User: The target is a dinitrogenase iron-molybdenum cofactor biosynthesis protein from Ruminococcus, and the binder is a nanobody.

Target: MSRLAIATSDGFTVNEHFGHAKFFRVYDLGEDGYTFSDVRDAVAVTQQTLGHDTTRFDKIIELLADCDAVLVQKIGEGAAAYLIGRGVRVFEVSGPIDAVLNRFIEDKLV

Starting binder: QVQLVESGGGVVQPGRSLRLSCAASGFTSSWRAEGWYRQAPGKQRELVASIYAASGITNYADSVKGRFTISRDNSKNTMYLQMNSLKPEDTAVYYCAKVVLEGREWYAYWGQGTQVTVSS

Folding the sequences together gives this model.
Amino acid sequence: MSRLAIATSDGFTVNEHFGHAKFFRVYDLGEDGYTFSDVRDAVAVTQQTLGHDTTRFDKIIELLADCDAVLVQKIGEGAAAYLIGRGVRVFEVSGPIDAVLNRFIEDKLV
Amino acid sequence: QVQLVESGGGVVQPGRSLRLSCAASGFTSSWRAEGWYRQAPGKQRELVASIYAASGITNYADSVKGRFTISRDNSKNTMYLQMNSLKPEDTAVYYCAKVVLEGREWYAYWGQGTQVTVSS
């Protein structure tokens, strides 16, 4: 069982850059399917960071503390290295959330 | 086959200098970030210095700022850590790390480490 956070602007597509993502949809993946958990509001937790990248990254990591992986369309080197250093797996993927999650289950990517 | 090999560690007296090297081979993906970490006995591994490929920005732990300098020789695919004014608190195993994007997942690769011991 793996918990994944997906950066999405429309709730249906993996389509956001990590640095600009406003919301993450969280899913629990099992051997035979997945279950939606909740939505995490990144804007609410990062409004006070004022361009301090490390502080912003810490707030997002805390927001996603129970997640094993983050799925985003794109991520910068600093953010990726920071997340990996904190034990979070980082994937660059895009497309419909349902298709991406089923692919992850079938291919056992997490 | 990818490989990171650290060298340059040793035993030195306080106030002296060492230069660590990290030679990379076998990588097919371009590096995205590189860094030096250290782990003293009984302590957690900590970041010492890092460098990012796209920006060239370097970062340092507060405990080493002004004393340590990270650098890279792209022609040799080798990263360095110049460690000046060494203190007993710098005693640790030093590891280099390289971050790449392989397909759709970001990965970090680690060397086996080199011992640095600062004692009188």

Where do they meet?

Model: At a helix and a neighbouring strand of the target. Numbering each chain sequentially, the binder's CDR3 residues Arg104, Glu105 and Trp106 lie along the strand, while CDR1 and CDR2 meet the helix around target Glu77. All structures and outcomes here are computed predictions rather than measurements.

User: Binder Glu105 forms a salt bridge with target Arg89, and Trp106 nestles among target Ile75, Glu77, Ala80, Ile84, Val90 and Glu92. Would you expect E105I/W106M to loosen the hold?

Model: Yes, the predicted hold loosens greatly, with no reliable placement on the target. This trial cannot separate the two substitutions.

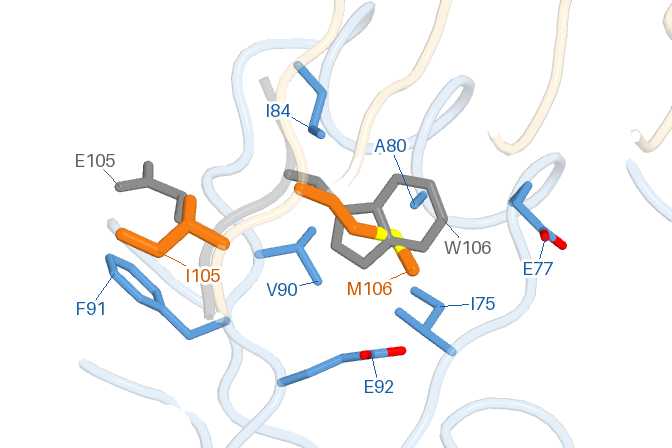
E105I/W106M near target Ile75, Val90 and Phe91, with old side chains gray, new ones orange and target residues blue. Throughout, dashed lines are the polar contacts of just the one model drawn; the description keeps to bonds found in a majority of the models.

User: Binder Ala54 hydrogen-bonds through its backbone to target Glu77, and Trp106 bonds to target Val90 and Glu92. Would A54G/W106F bind differently from the incumbent, the best design so far?

Model: Yes, far more weakly in the prediction, without a dependable pose. Phenylalanine lacks tryptophan's ring NH and glycine adds flexibility; either might matter.

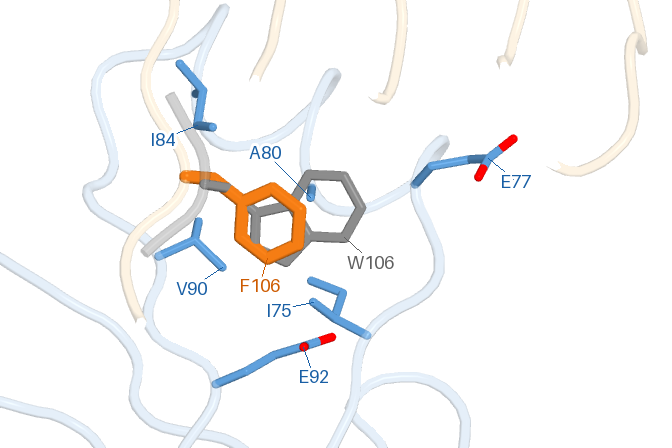
W106F near target Ile75, Val90 and Glu92.

User: Binder Leu101 grazes target Glu92, and Glu105 contacts target Arg89 and Phe91. Tell me if L101H/E105M compromises binding.

Model: Yes, predicted binding is severely compromised. No trustworthy arrangement emerges, so contacts cannot explain why.

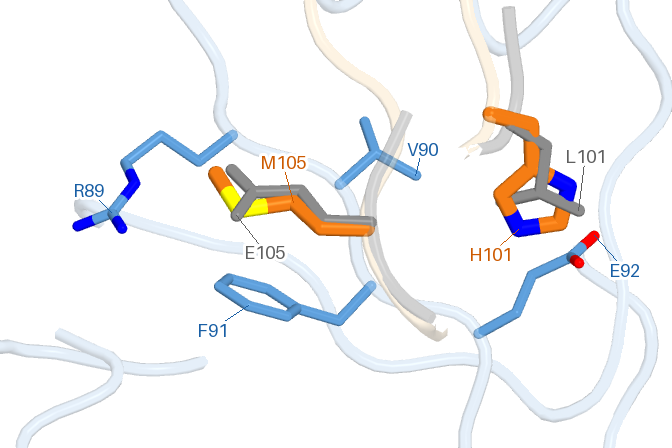
L101H/E105M near target Arg89, Phe91 and Glu92.

User: Would E105W alone, removing that salt bridge to target Arg89, loosen the hold?

Model: Yes, the modelled hold loosens. The tryptophan touches target Arg89, Val90, Phe91, Phe104, Leu109 and Val110, but binder Arg104 loses target Val93. Its bulk may disturb the loop despite the added contacts.

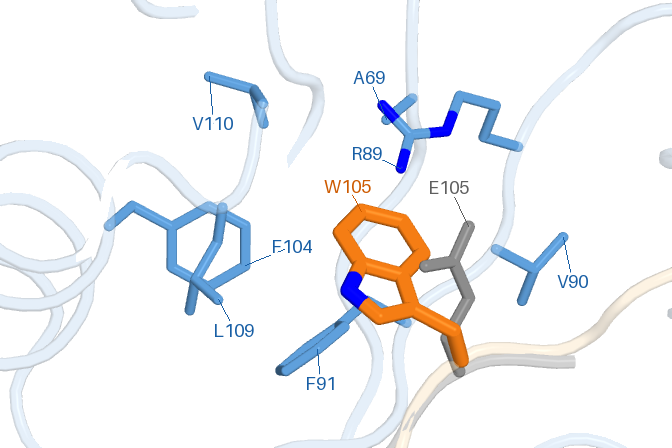
E105W near target Arg89, Phe91, Phe104 and Leu109.

User: Binder Ser55 brushes target Glu77, while Trp106 spans helix and strand. Would S55R/W106I bind differently?

Model: Yes, it is predicted to bind far more weakly, with no settled pose. Isoleucine may be a poor replacement for the broad ring, though its effect is not isolated.

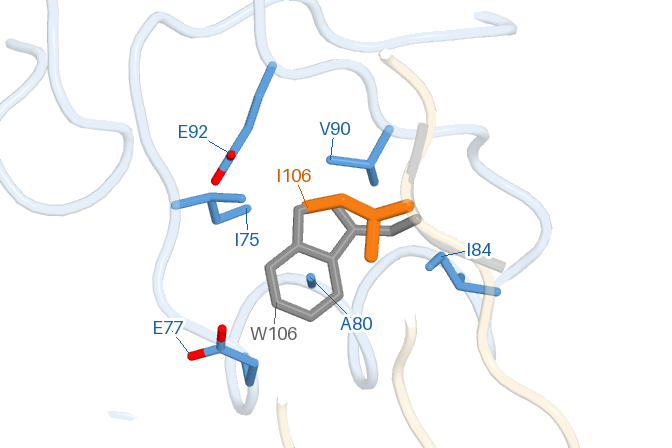
W106I near target Ile75, Ala80 and Val90.

User: Binder Tyr52 rests on target Gly78, and Ala108 skims target Ile84. Tell me if Y52Q/A108T compromises binding.

Model: Yes, computed binding suffers greatly. The binder's placement is uncertain, leaving the cause unresolved.

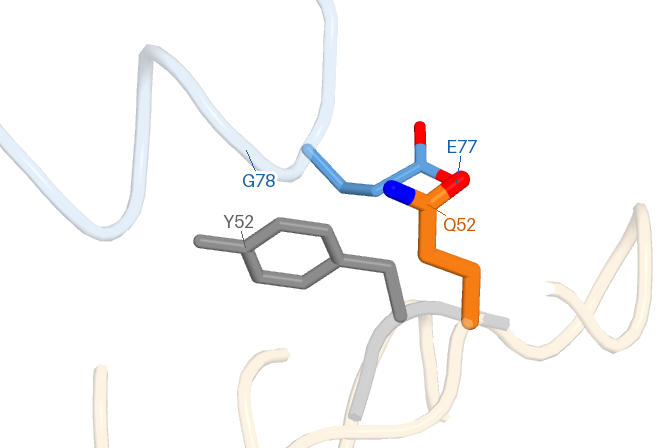
Y52Q near target Glu77 and Gly78.

User: Would E105F, replacing the glutamate beside target Arg89 and Phe91, loosen the hold?

Model: Yes, the predicted hold loosens sharply, and no convincing pose remains. Together with E105W, this suggests that aromatic rings fit poorly here.

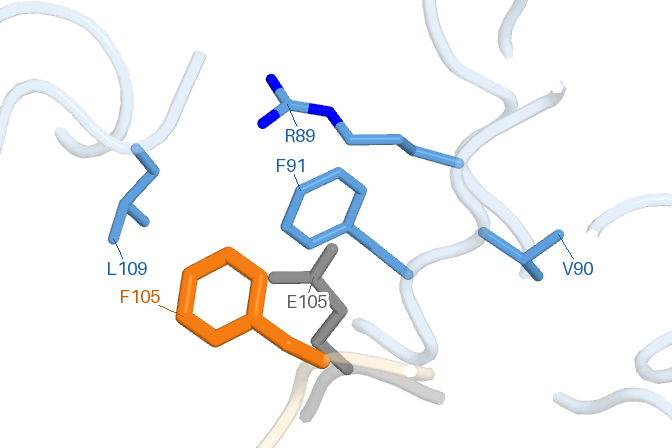
E105F near target Arg89, Phe91 and Leu109.

User: Binder Arg32 leans on target Glu77, and Glu105 pairs with target Arg89. Would R32H/E105W bind differently from the incumbent?

Model: Yes, far more weakly by prediction, without a reliable pose. E105W alone costs less, so R32H probably adds harm.

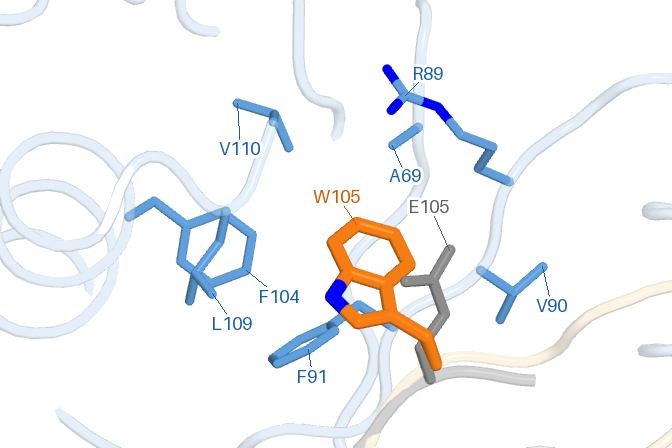
E105W near target Arg89, Val90 and Phe91.

User: Binder Leu101 only just reaches target Glu92. Tell me if L101K compromises binding.

Model: It doesn't; it greatly strengthens predicted binding and joins the incumbent. Lys101 lies against target Glu92 and forms a salt bridge, the likely source of the gain. Binder framework residues Tyr37 and Arg45 now engage the target helix, while Arg32, Ala53 and Ala54 give up their grip on target Glu77.

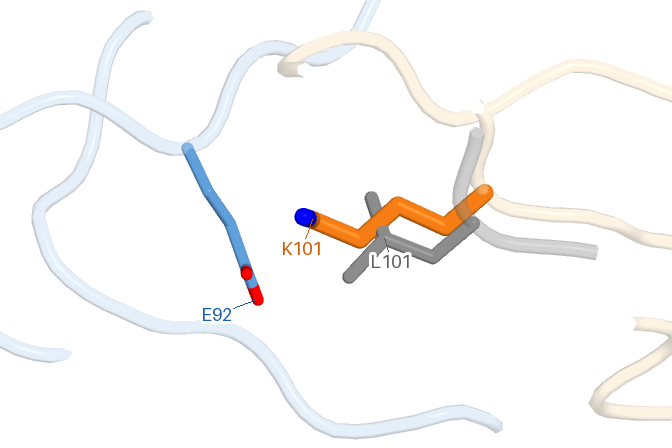
L101K near target Glu92.

User: Binder Glu105 still meets target Arg89, and Trp106 still meets target Ile75 and Ala80. Would you expect E105F/W106H to loosen the hold?

Model: Yes, the modelled hold is far looser, with no credible placement. E105F is harmful alone in the starting design, so histidine's share is unclear.

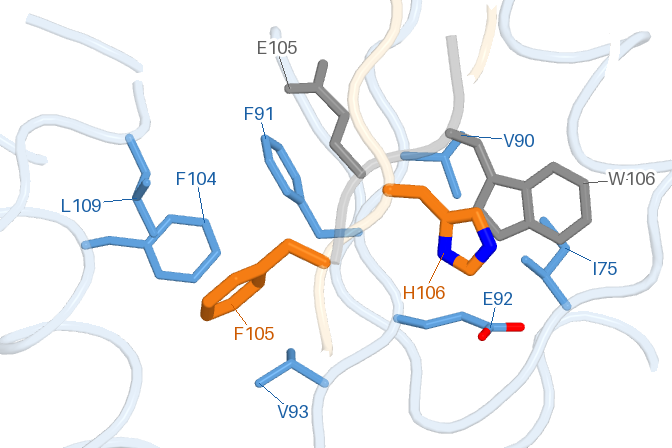
E105F/W106H near target Ile75, Phe91 and Glu92.

User: Binder Arg104 lies against target Phe91, Val93, Phe104 and Leu109, beside Glu105's salt bridge. Would R104G/E105L bind differently?

Model: Yes, far more weakly in the prediction. Gly104 keeps only the backbone hydrogen bond to target Glu92, and Leu105 touches target Phe91 without the bridge. Losing arginine's long side chain may matter, but neither substitution is isolated.

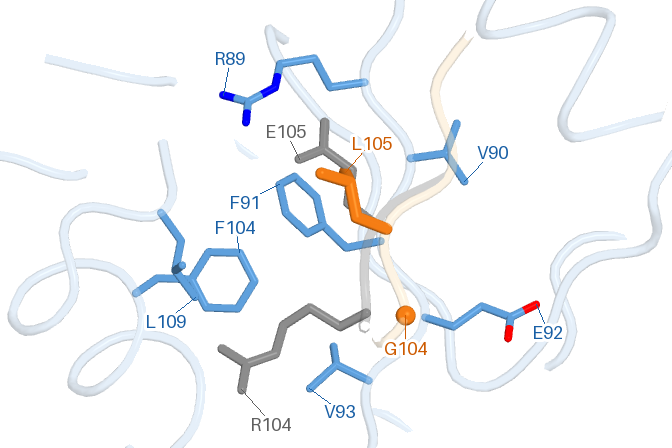
R104G/E105L near target Arg89, Phe91 and Val93.

User: Binder Arg32 now grazes target Glu77, and Arg104 sits near the like-charged target Arg103. Tell me if R32K/R104F compromises binding.

Model: Yes, predicted binding falls steeply. Lys32 stays marginal, and the phenylalanine touches target Val93, Arg103 and Leu109, but binder Tyr37 and Arg45 lose their helix contacts. That loss may outweigh any relief of charge repulsion.

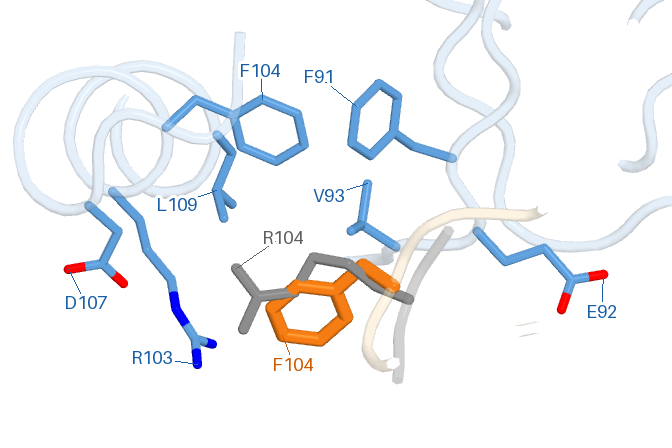
R104F near target Val93, Arg103 and Leu109.

User: Binder Ala33 scarcely reaches target Glu77, while Tyr52 covers target Glu77 and Gly78. Would A33L/Y52K loosen the hold?

Model: No, it tightens the predicted hold, and both substitutions join L101K in the incumbent. Leu33 contacts target Glu77 and Ala81, and Lys52 rests on Glu77. Binder Gln44 gains target Arg86, while binder Trp110 loses target Gly85. Fuller packing on the helix, a positive charge near Glu77, or both may help.

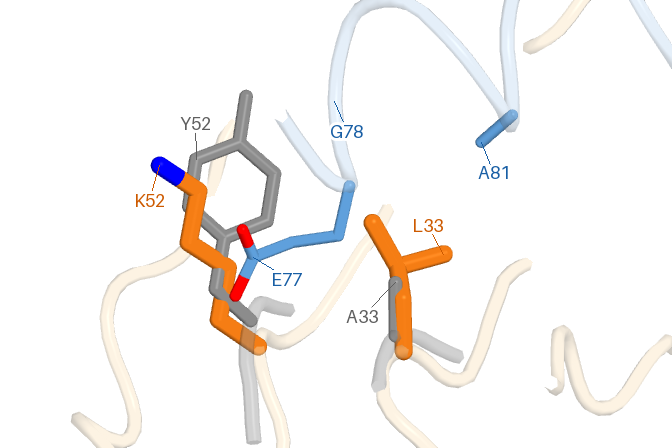
A33L/Y52K near target Glu77, Gly78 and Ala81.

User: Binder Ala53 now has no lasting target contact. Would A53V bind differently from the incumbent?

Model: No, predicted binding is essentially the same, so the incumbent stays. Valine finds no steady partner either, which probably explains it.

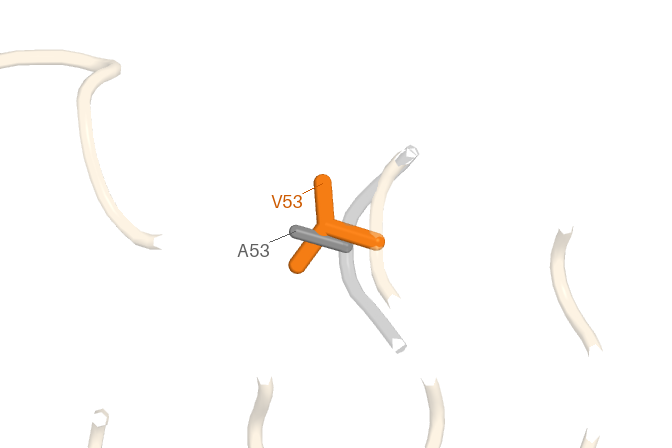
A53V, with no target residue close enough to draw.

User: Binder Ala54 also lacks a steady partner. Tell me if A54R compromises binding.

Model: No, modelled binding is intact but about level, so the substitution is not kept. Binder Arg104 picks up target Phe91, while Arg54 makes no consistent contact, suggesting its charge goes unused.

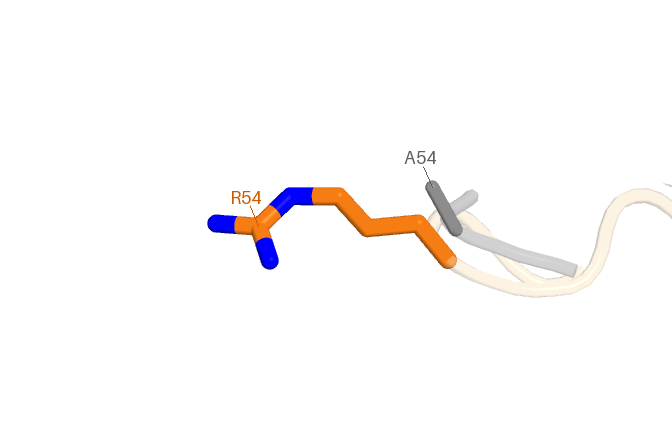
A54R, with no target residue near enough to show.

User: Binder Leu33 sits against target Glu77 and Ala81. Would you expect L33N to loosen the hold?

Model: Yes, the computed hold loosens greatly. Asn33 keeps Glu77, but both it and binder Leu47 lose target Ala81. A polar amide probably disrupts a small hydrophobic cluster there.

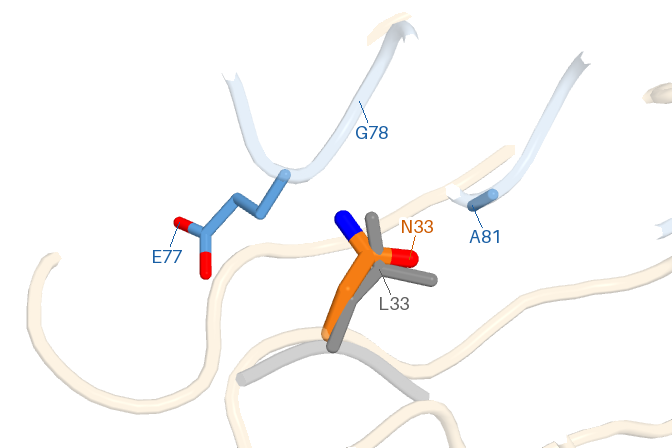
L33N near target Glu77, Gly78 and Ala81.

User: Binder Glu105 bridges to target Arg89 and touches target Phe91. Would E105V bind differently?

Model: No, essentially no differently by prediction, and the incumbent stays. Valine keeps the Phe91 contact without the salt bridge, so in this design the charge appears dispensable.

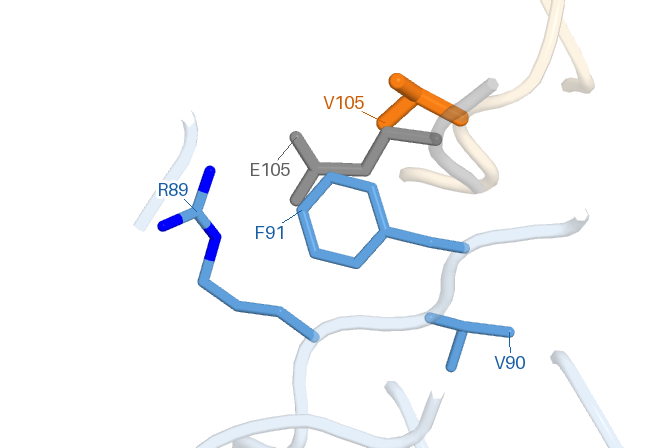
E105V near target Arg89, Val90 and Phe91.

User: Beside that bridge, binder Trp106 touches target Ile75, Glu77, Ala80 and Val90 and hydrogen-bonds to Glu92. Tell me if E105M/W106Y compromises binding.

Model: Yes, predicted binding weakens. Met105 keeps target Phe91 but not the bridge. Tyr106 retains most packing, losing target Glu77 and the Glu92 hydrogen bond, and binder Lys52 also loses Glu77. Since E105V is tolerated, the ring change is a plausible cause, though methionine may contribute.

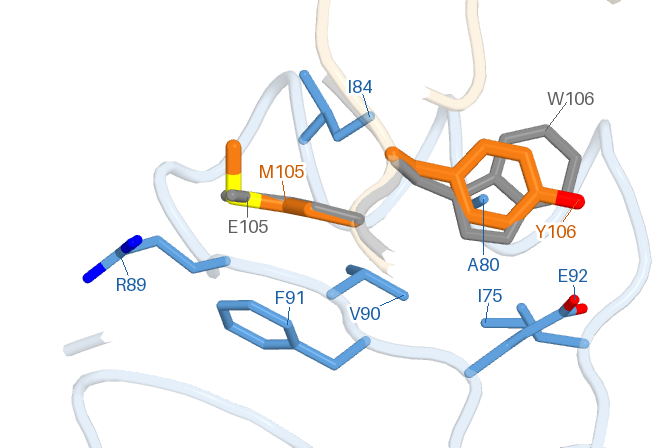
E105M/W106Y near target Ile75, Arg89, Phe91 and Glu92.

User: Which design is best overall?

Model: The one carrying A33L/Y52K/L101K, with a confidently modelled interface and far better predicted binding than the start.

Final binder: QVQLVESGGGVVQPGRSLRLSCAASGFTSSWRLEGWYRQAPGKQRELVASIKAASGITNYADSVKGRFTISRDNSKNTMYLQMNSLKPEDTAVYYCAKVVKEGREWYAYWGQGTQVTVSS

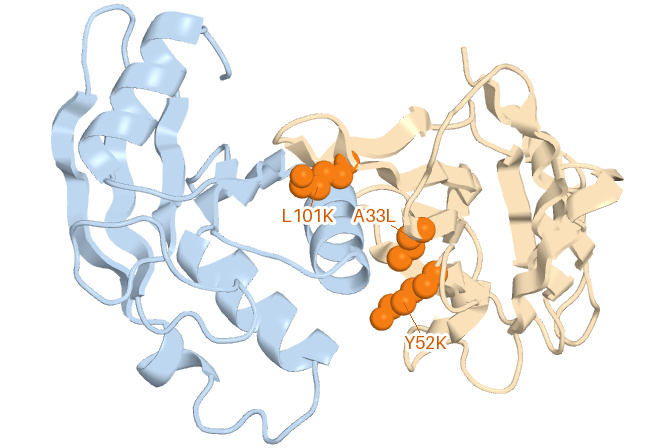
The final complex, with the target pale blue, the binder pale orange and the A33L/Y52K/L101K side chains as orange spheres.

User: What does this target want from a binder?

Model: Along the strand, the predictions favor backbone hydrogen bonds from binder Arg104 and Trp106 to target Glu92 and Val90, plus a positive Lys101 paired with Glu92. They favor keeping the long arginine and broad tryptophan, although replacements for these appear only alongside other substitutions. Binder position 105 accepts glutamate or valine against target Phe91.

On the helix, they favor hydrophobic Leu33 joining binder Leu47 and Val99 around target Ala81, with framework Tyr37, Gln44 and Arg45 in support. Binder Lys52 fits beside target Glu77, though its own benefit is uncertain.

They disfavor aromatic rings at binder position 105 and polar asparagine at 33, and show no clear gain from the larger side chains tried at 53 and 54.